# Nanobody substitutions against a Flavobacterium soyae OmpA family protein

The target was an OmpA family protein from Flavobacterium soyae, possibly a single domain of it: MTDIIKYLKNVKNTSVLVAGHSDNVGNRDLNIALAQKRADFSKNYLIKNGIEASRIVTESKGPDEPIGDNMTSEGKASNRRTVITIK

The starting nanobody, numbered sequentially along its chain, was: QVQLVESGGGLVQAGGSLKVSCAASGRSVGSYPMAWFRQAPGKEREFVSGILLGGSTHYADSVKGRFTISRDNTKNTVSLQMDSLKPEDTAVYYCAASREIDVSDPFRPNNEYWGQGTQVTVSS

Computed backbone of the complex, before any changes:
């Protein structure tokens, strides 16, 4: 996070998309909400460190974009993630 | 989209040095975390070195102290200086640009743009 904050302070005309992700365990609507909370946590961290709220957009991908095998504990852990995209 | 082209590979004796470069087109190298991966015959592709948006550099333990990653935004290139080369460094070296930055693992080899690779061969 420190490196991204350094970048965003130096390149002031950019926005950032913060996407939250979950594994596929349990209720889909709850997973969408949990993934949103994950993204919001990272947004609040960026704001606390001096990034303007207007530059930050959050979204939830819920369980819909897995990168690991949801049949394994390691894969599920990999799917529970926050990703940042520079706009 | 971004297109990545590696160059600078070749044959070198053990203990020697070589520099590989990755030229980007379509987008600036400063807009992506950039990394070098390598793949030896019969092995899986492995992380070698990376440079984050803010300039932080990272290295696999096997190359720390011997390899140096750098980025030149004017030339739109990322380079890997490889010193004290060993036969086990023999591999195809791939440049990658990350589409997304995983907060926990910024160099995970998923959702990457990849170059075609450049062969590095280190003779004993």
């Amino acid at each position: 996070m420190t490196d991204i904050i350094k970048y965003l302070k130096n390149v002031k005309n950019t926005s950032v998309l913060v996407a939250g992700h979950s594994d596929n365990v349990g209720n889909r609507d709850l997973n969408i909400a949990l993934a949103q909370k994950r993204a919001d946590f990272s947004k609040n961290y960026l704001i606390k460190n001096g990034i303007e709220a207007s530059r930050i957009v959050t979204e939830s991908k819920g369980p819909d974009e897995p990168i690991g095998d949801n049949m394994t504990s390691e894969g599920k852990a990999s799917n529970r993630r926050t990703v940042i995209t520079i706009k | 989209q971004v297109q990545l082209v590696e160059s600078g590979g070749g044959l070198v004796q053990a203990g020697g040095s070589l520099k590989v470069s990755c030229a980007a087109s379509g987008r600036s190298v400063g807009s992506y975390p950039m990394a070098w991966f390598r793949q030896a015959p019969g092995k899986e592709r492995e992380f070698v070195s990376g440079i984050l948006l803010g300039g932080s550099t990272h290295y696999a333990d096997s190359v720390k102290g011997r390899f140096t990653i750098s980025r030149d935004n004017t030339k739109n290139t990322v380079s890997l200086q490889m010193d004290s080369l060993k036969p086990e460094d023999t591999a195809v070296y791939y440049c990658a640009a990350s589409r997304e930055i995983d907060v926990s693992d910024p160099f995970r080899p998923n959702n990457e743009y990849w170059g075609q690779g450049t062969q590095v061969t280190v003779s004993s």

All structures and changes in binding described here came from computation, not experiment.

## V103G

V103G, in CDR3, made predicted affinity far lower. The valine had rested against target M1, T82 and I84 while its backbone hydrogen-bonded to that of T82. With glycine, the nanobody could not be placed reliably. Losing the side chain probably removed a hydrophobic anchor and loosened the backbone at this strand.

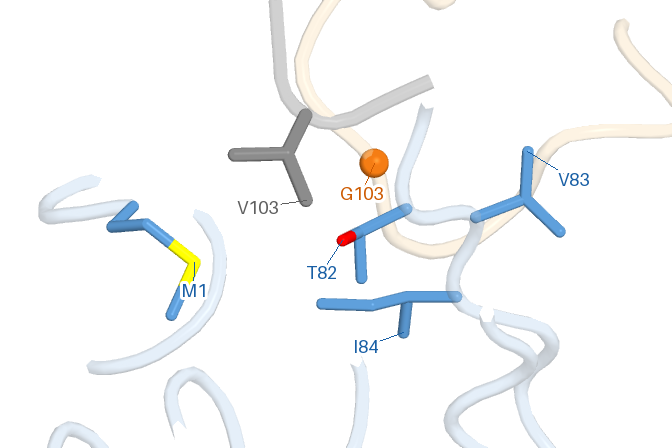
V103G overlaid on the earlier pose near target M1, T82, V83 and I84, with the old side chain gray, the new orange and target residues blue. These views use one predicted model apiece and draw its polar contacts as dashes; only those that persist from model to model count as bonds in the text.

## G30S

With G30S in CDR1, computed binding was essentially unchanged. Glycine and serine both only grazed target Y7, so the added hydroxyl apparently had little to work with. The starting design remained the baseline.

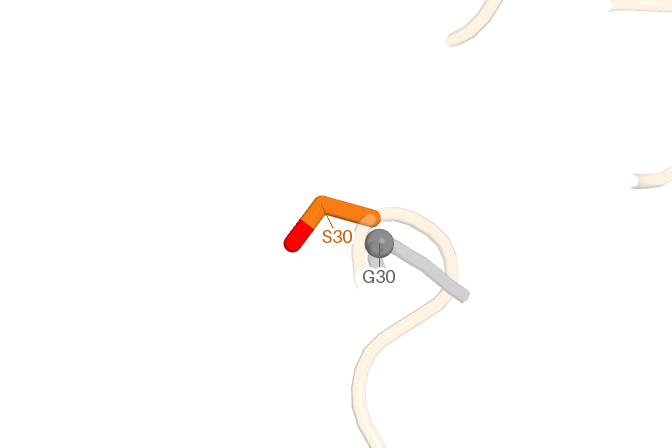
G30S, with no target residue near enough to draw.

## L53N/V103R/R108I/N110D

The candidate L53N/V103R/R108I/N110D ranked far worse and gave no trustworthy complex. In CDR2, L53 had lain against target Y7 and I86, while CDR3's R108 and, marginally, N110 had touched target I67. Putting polar or charged groups at the greasy contacts of L53 and V103 was plausibly costly, although no single substitution could be blamed.

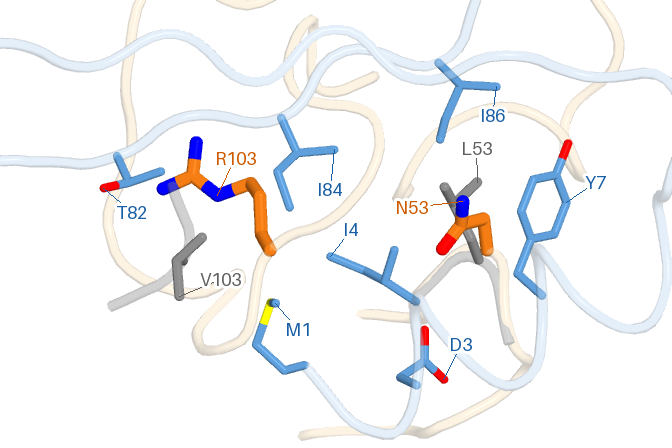
V103R and L53N overlaid on the earlier pose, with target M1, D3, I4, Y7, T82, I84 and I86.

## G54E/I101L

Computed binding went down sharply with G54E/I101L, and the binding mode became uncertain. The backbone of G54, in CDR2, had hydrogen-bonded to target D3 and K6, while I101, in CDR3, had met target I84 through both backbone and side chain. Glutamate may have been repelled by D3, or leucine may have fitted the strand poorly.

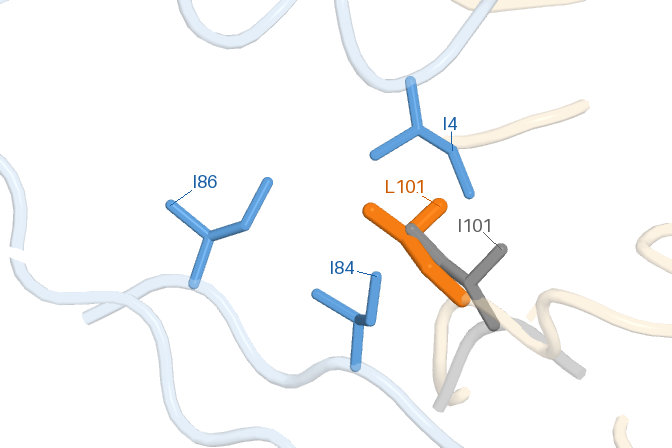
I101L beside target I4, I84 and I86.

## L52Y/I101D

The predicted effect of L52Y/I101D was strongly negative, with no dependable placement on the target. Tyrosine added bulk where CDR2's L52 had touched target D3. Aspartate put a charge where I101 had covered target I84, which would be expected to carry a desolvation penalty.

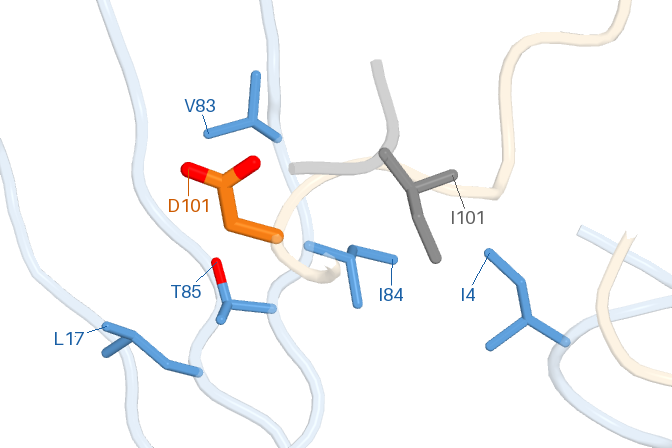
I101D overlaid on the earlier pose, with target I4, L17, V83, I84 and T85.

## G54N/I101V

G54N/I101V also ranked far worse, leaving the arrangement of the complex unresolved. Valine would have offered target I84 less surface, and asparagine might have crowded the CDR2 turn at target D3 and K6. Since both changed together, I101's sensitivity to such modest trimming stayed an open question.

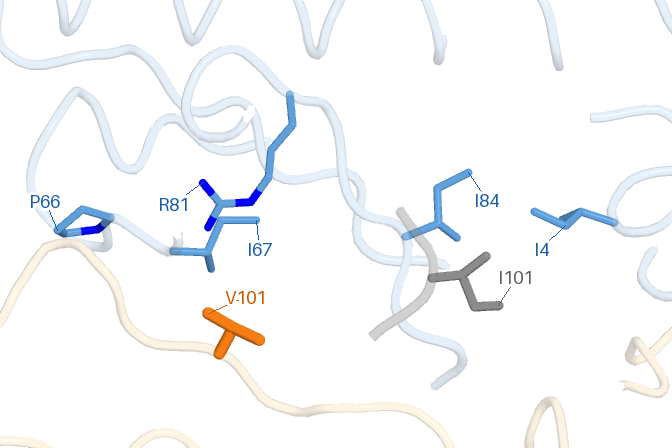
I101V overlaid on the earlier pose, with target I4, P66, I67, R81 and I84.

## L52E/G54S/S56D/N110Q

Predicted affinity was lower for L52E/G54S/S56D/N110Q. E52 and D56 both brought negative charge close to target D3, and the backbone hydrogen bonds from binder positions 55 and 56 to that aspartate disappeared. S54 still bonded to D3, but the bond to target K6 was gone.

In CDR3, Q110 reached target I67 and hydrogen-bonded to R81, while binder D102 and R108 lost their contacts with those residues. Repulsion around D3 seemed the likeliest cause of the decline.

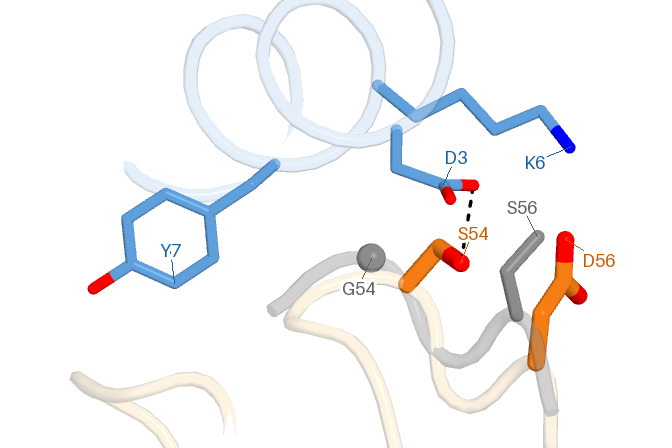
G54S and S56D with target D3, K6 and Y7.

## S31D/L53I/D102V/N110G

S31D/L53I/D102V/N110G ranked about level with the baseline. In CDR1, D31 gained a hydrogen bond to target Y7, and I53 added target I4 to the leucine's contacts. V102 leaned on target R81 as aspartate had. G110 gave up a faint contact with target I67, whose backbone now bonded to binder R108. The new contacts brought no net predicted benefit, and none of the substitutions was kept.

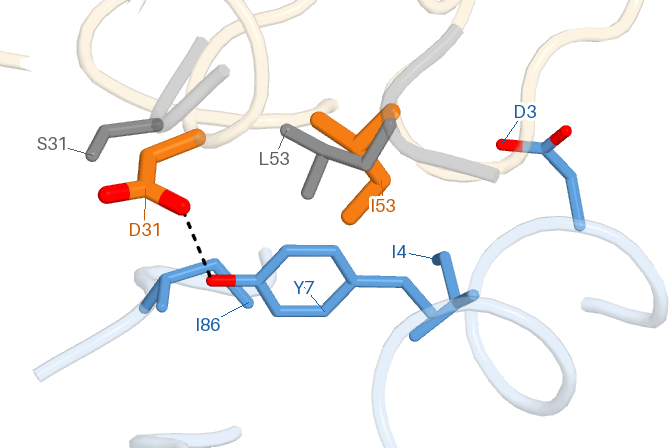
L53I and S31D with target D3, I4, Y7 and I86.

## L53I

On its own, L53I left computed binding about where it was. Isoleucine preserved the backbone bond to target D3 and the contacts with Y7 and I86, and again reached I4. This hydrophobic patch appeared to accept either isomer, so leucine stayed.

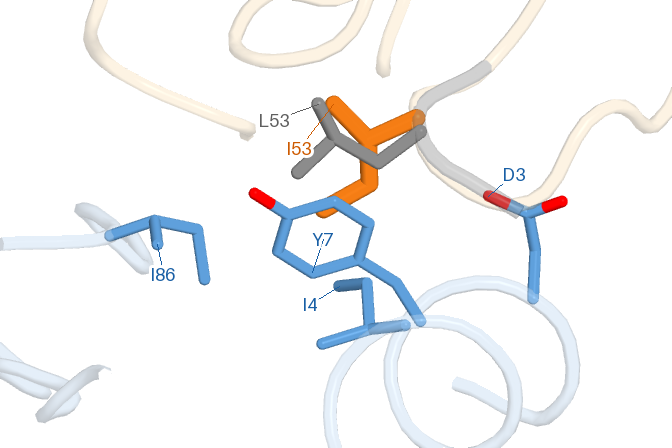
L53I with target D3, I4, Y7 and I86.

## L52N/E100L/I101W

For L52N/E100L/I101W, predicted affinity was much lower, and no credible pose emerged. In CDR3, E100 had touched target V83 but sat near the like-charged E65, so leucine was chemically reasonable there. Any benefit may have been outweighed by tryptophan's bulk at target I84 or the loss of L52 beside target D3.

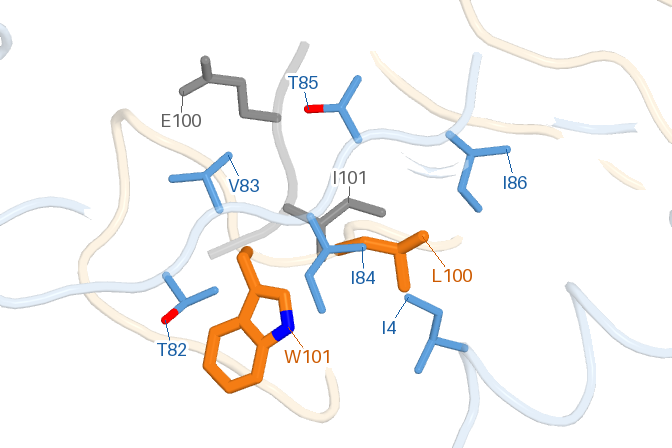
I101W and E100L with target I4 and the strand from T82 to I86.

## L52Y/L53F/R108Y/N110E

L52Y/L53F/R108Y/N110E drove computed binding far down. Aromatic rings replaced the side chains that had met target D3, Y7, I86 and I67, and an acid was added near I67. Without a reliable complex, the contacts could not explain the loss. L52Y had now appeared in two poorly ranked candidates, though never alone.

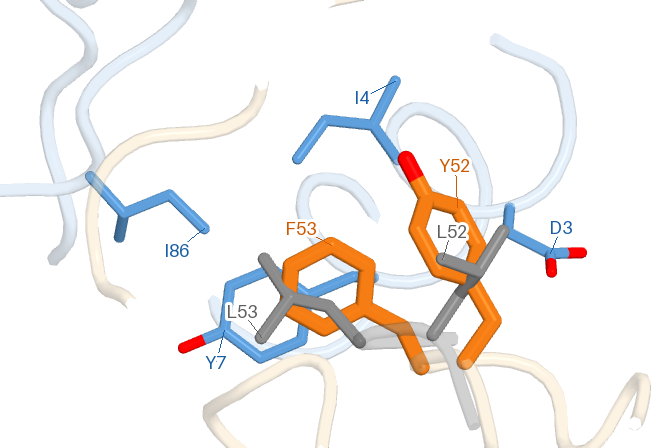
L53F and L52Y with target D3, I4, Y7 and I86.

## G55F

The predicted effect of G55F, in CDR2, was neutral. The ring lay against target D3 and K6, replacing glycine's backbone bond to D3. Binder L53 now touched D3 and I4 but lost its own bond to D3 and its contact with I86, and L52 left D3. New surface contact seemed merely to offset these losses, and the baseline stood.

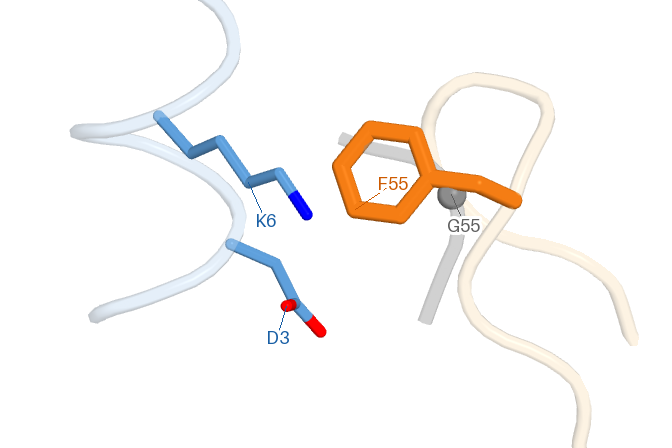
G55F with target D3 and K6.

## S31D/G54A

S31D/G54A ranked better and became the baseline. A54 kept the backbone bond to target D3 and lost the one to K6, but now nestled against D3, K6 and Y7. D31 only brushed Y7, where serine had made no lasting contact. A methyl group may have filled space against the helix that suited the polar residues tried earlier less well, although G54A was never tested alone.

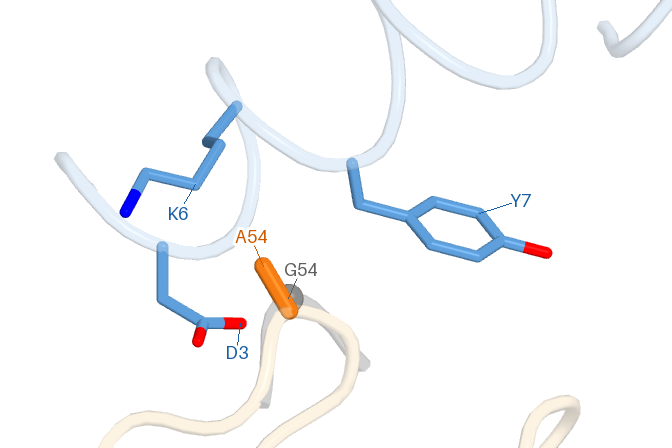
G54A with target D3, K6 and Y7.

## N111Y

Predicted affinity was higher with N111Y, which was carried forward. Neither asparagine nor tyrosine at this CDR3 position made a persistent target contact, but binder D31 now hydrogen-bonded to target Y7. The effect may have been indirect, through loop conformation; the contacts alone did not account for it.

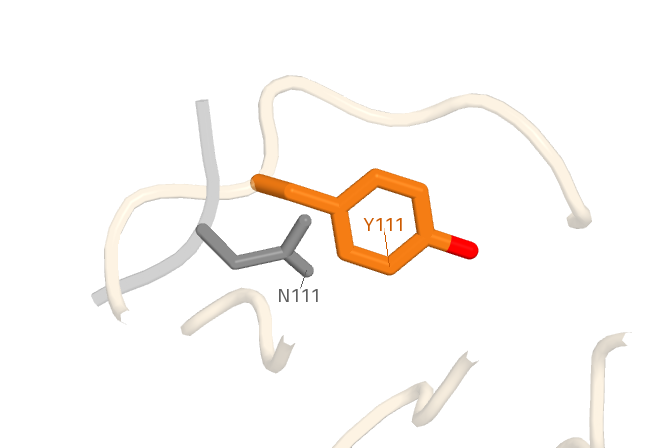
N111Y, with no target residue in drawing range.

## G30S/I101F/D102N/E112N

Computed binding went up with G30S/I101F/D102N/E112N, making it the next baseline. F101 retained the backbone pairing with target I84, while its side chain reached I4 instead of I84 and I86. N102 settled against target V83, which aspartate had only skimmed. Nearby, binder S104 gained contact with target R81 and a hydrogen bond to the T82 backbone.

S30 remained peripheral, and N112 stayed off the target. The phenyl ring may have suited the space between helix and strand, but removing acidic residues from CDR3 could also have helped.

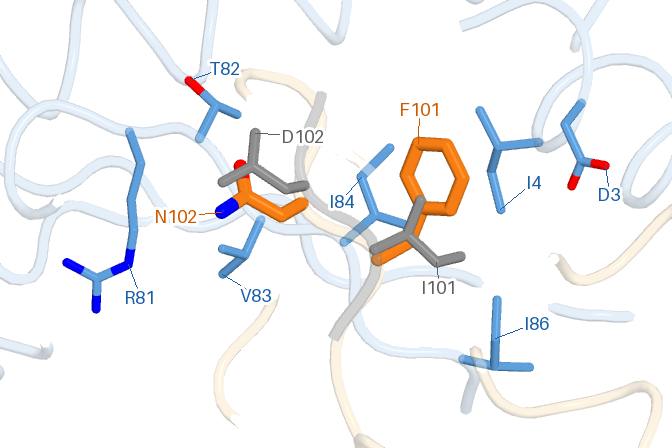
I101F and D102N with target D3, I4, R81, T82, V83, I84 and I86.

## P33L/L53W/P109V

The predicted effect of P33L/L53W/P109V was positive, and all three were kept. W53 held the backbone bond to target D3 and spread across I4, Y7 and I86. Positions 33 in CDR1 and 109 in CDR3 made no stable target contact before or after.

Binder R99 now lay against target I86 and paired with its backbone, while A54, N102 and S104 lost contact with target Y7, V83 and R81, respectively. Replacing the prolines may have let CDR3 extend its strand pairing. The indole may also have covered the patch better, though L53I had shown that merely reaching I4 was not enough.

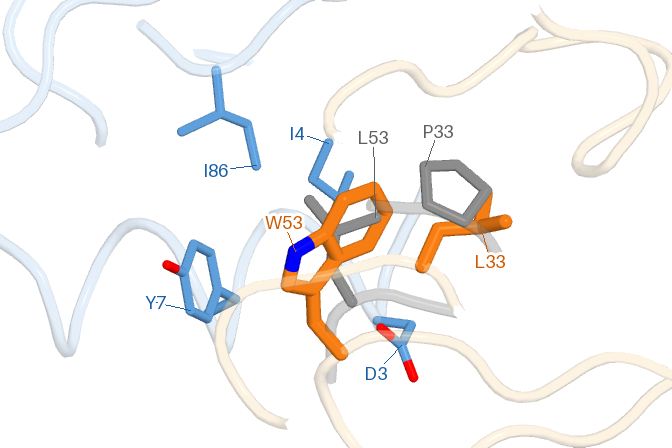
L53W and P33L with target D3, I4, Y7 and I86.

## G55N

G55N made no appreciable difference to predicted affinity and was not adopted. Asparagine made the same backbone bond to target D3 as glycine, suggesting that its side chain contributed little.

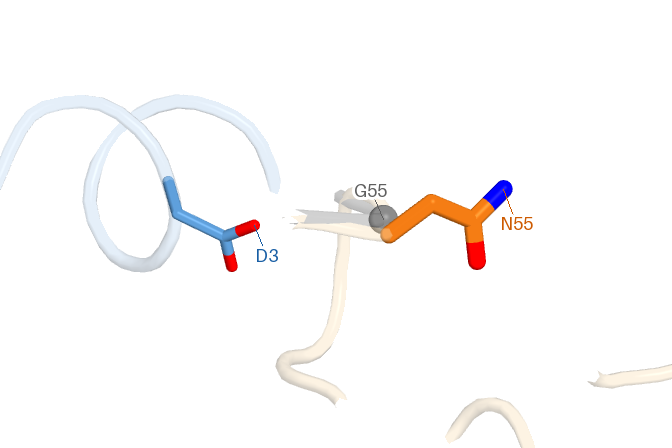
G55N beside target D3.

## What the predictions favored

The best design combined G30S/S31D/P33L/L53W/G54A/I101F/D102N/P109V/N111Y/E112N. It ranked far better than the start and had a confidently predicted interface.

Its sequence was: QVQLVESGGGLVQAGGSLKVSCAASGRSVSDYLMAWFRQAPGKEREFVSGILWAGSTHYADSVKGRFTISRDNTKNTVSLQMDSLKPEDTAVYYCAASREFNVSDPFRVNYNYWGQGTQVTVSS

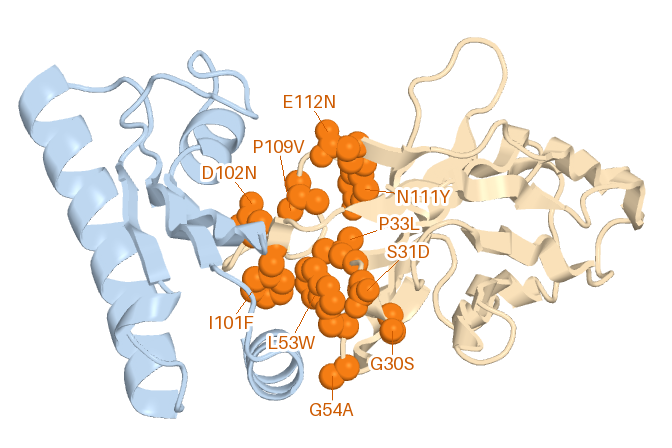
The final complex, with the target pale blue, the binder pale orange and side chains differing from the start as orange spheres.

The predictions favored a CDR3 running along the target's last strand, with the backbones of R99, F101 and V103 paired to target I86, I84 and T82. Hydrophobic side chains suited the adjoining surface: V103 against target M1, T82 and I84, F101 against M1, I4 and I84, and W53 against I4, Y7 and I86. Support for both aromatics came only from combined substitutions.

At the target's first helix, the preferred arrangement had the backbone of binder residues 53 to 56 hydrogen-bonding to D3, with leucine at 52, a small alanine at 54 and serine at 56. Position 55 was tolerant. At the edges, binder D31 bonded to target Y7, and R108 to target S78 and the I67 backbone.

The clearest thing to avoid was stripping the side chain from V103. Combined substitutions also argued against acids near target D3 and polar or charged residues at binder positions 53, 101 and 103. Extra contacts alone did not ensure higher predicted affinity, while N111Y showed that a residue off the interface could raise it.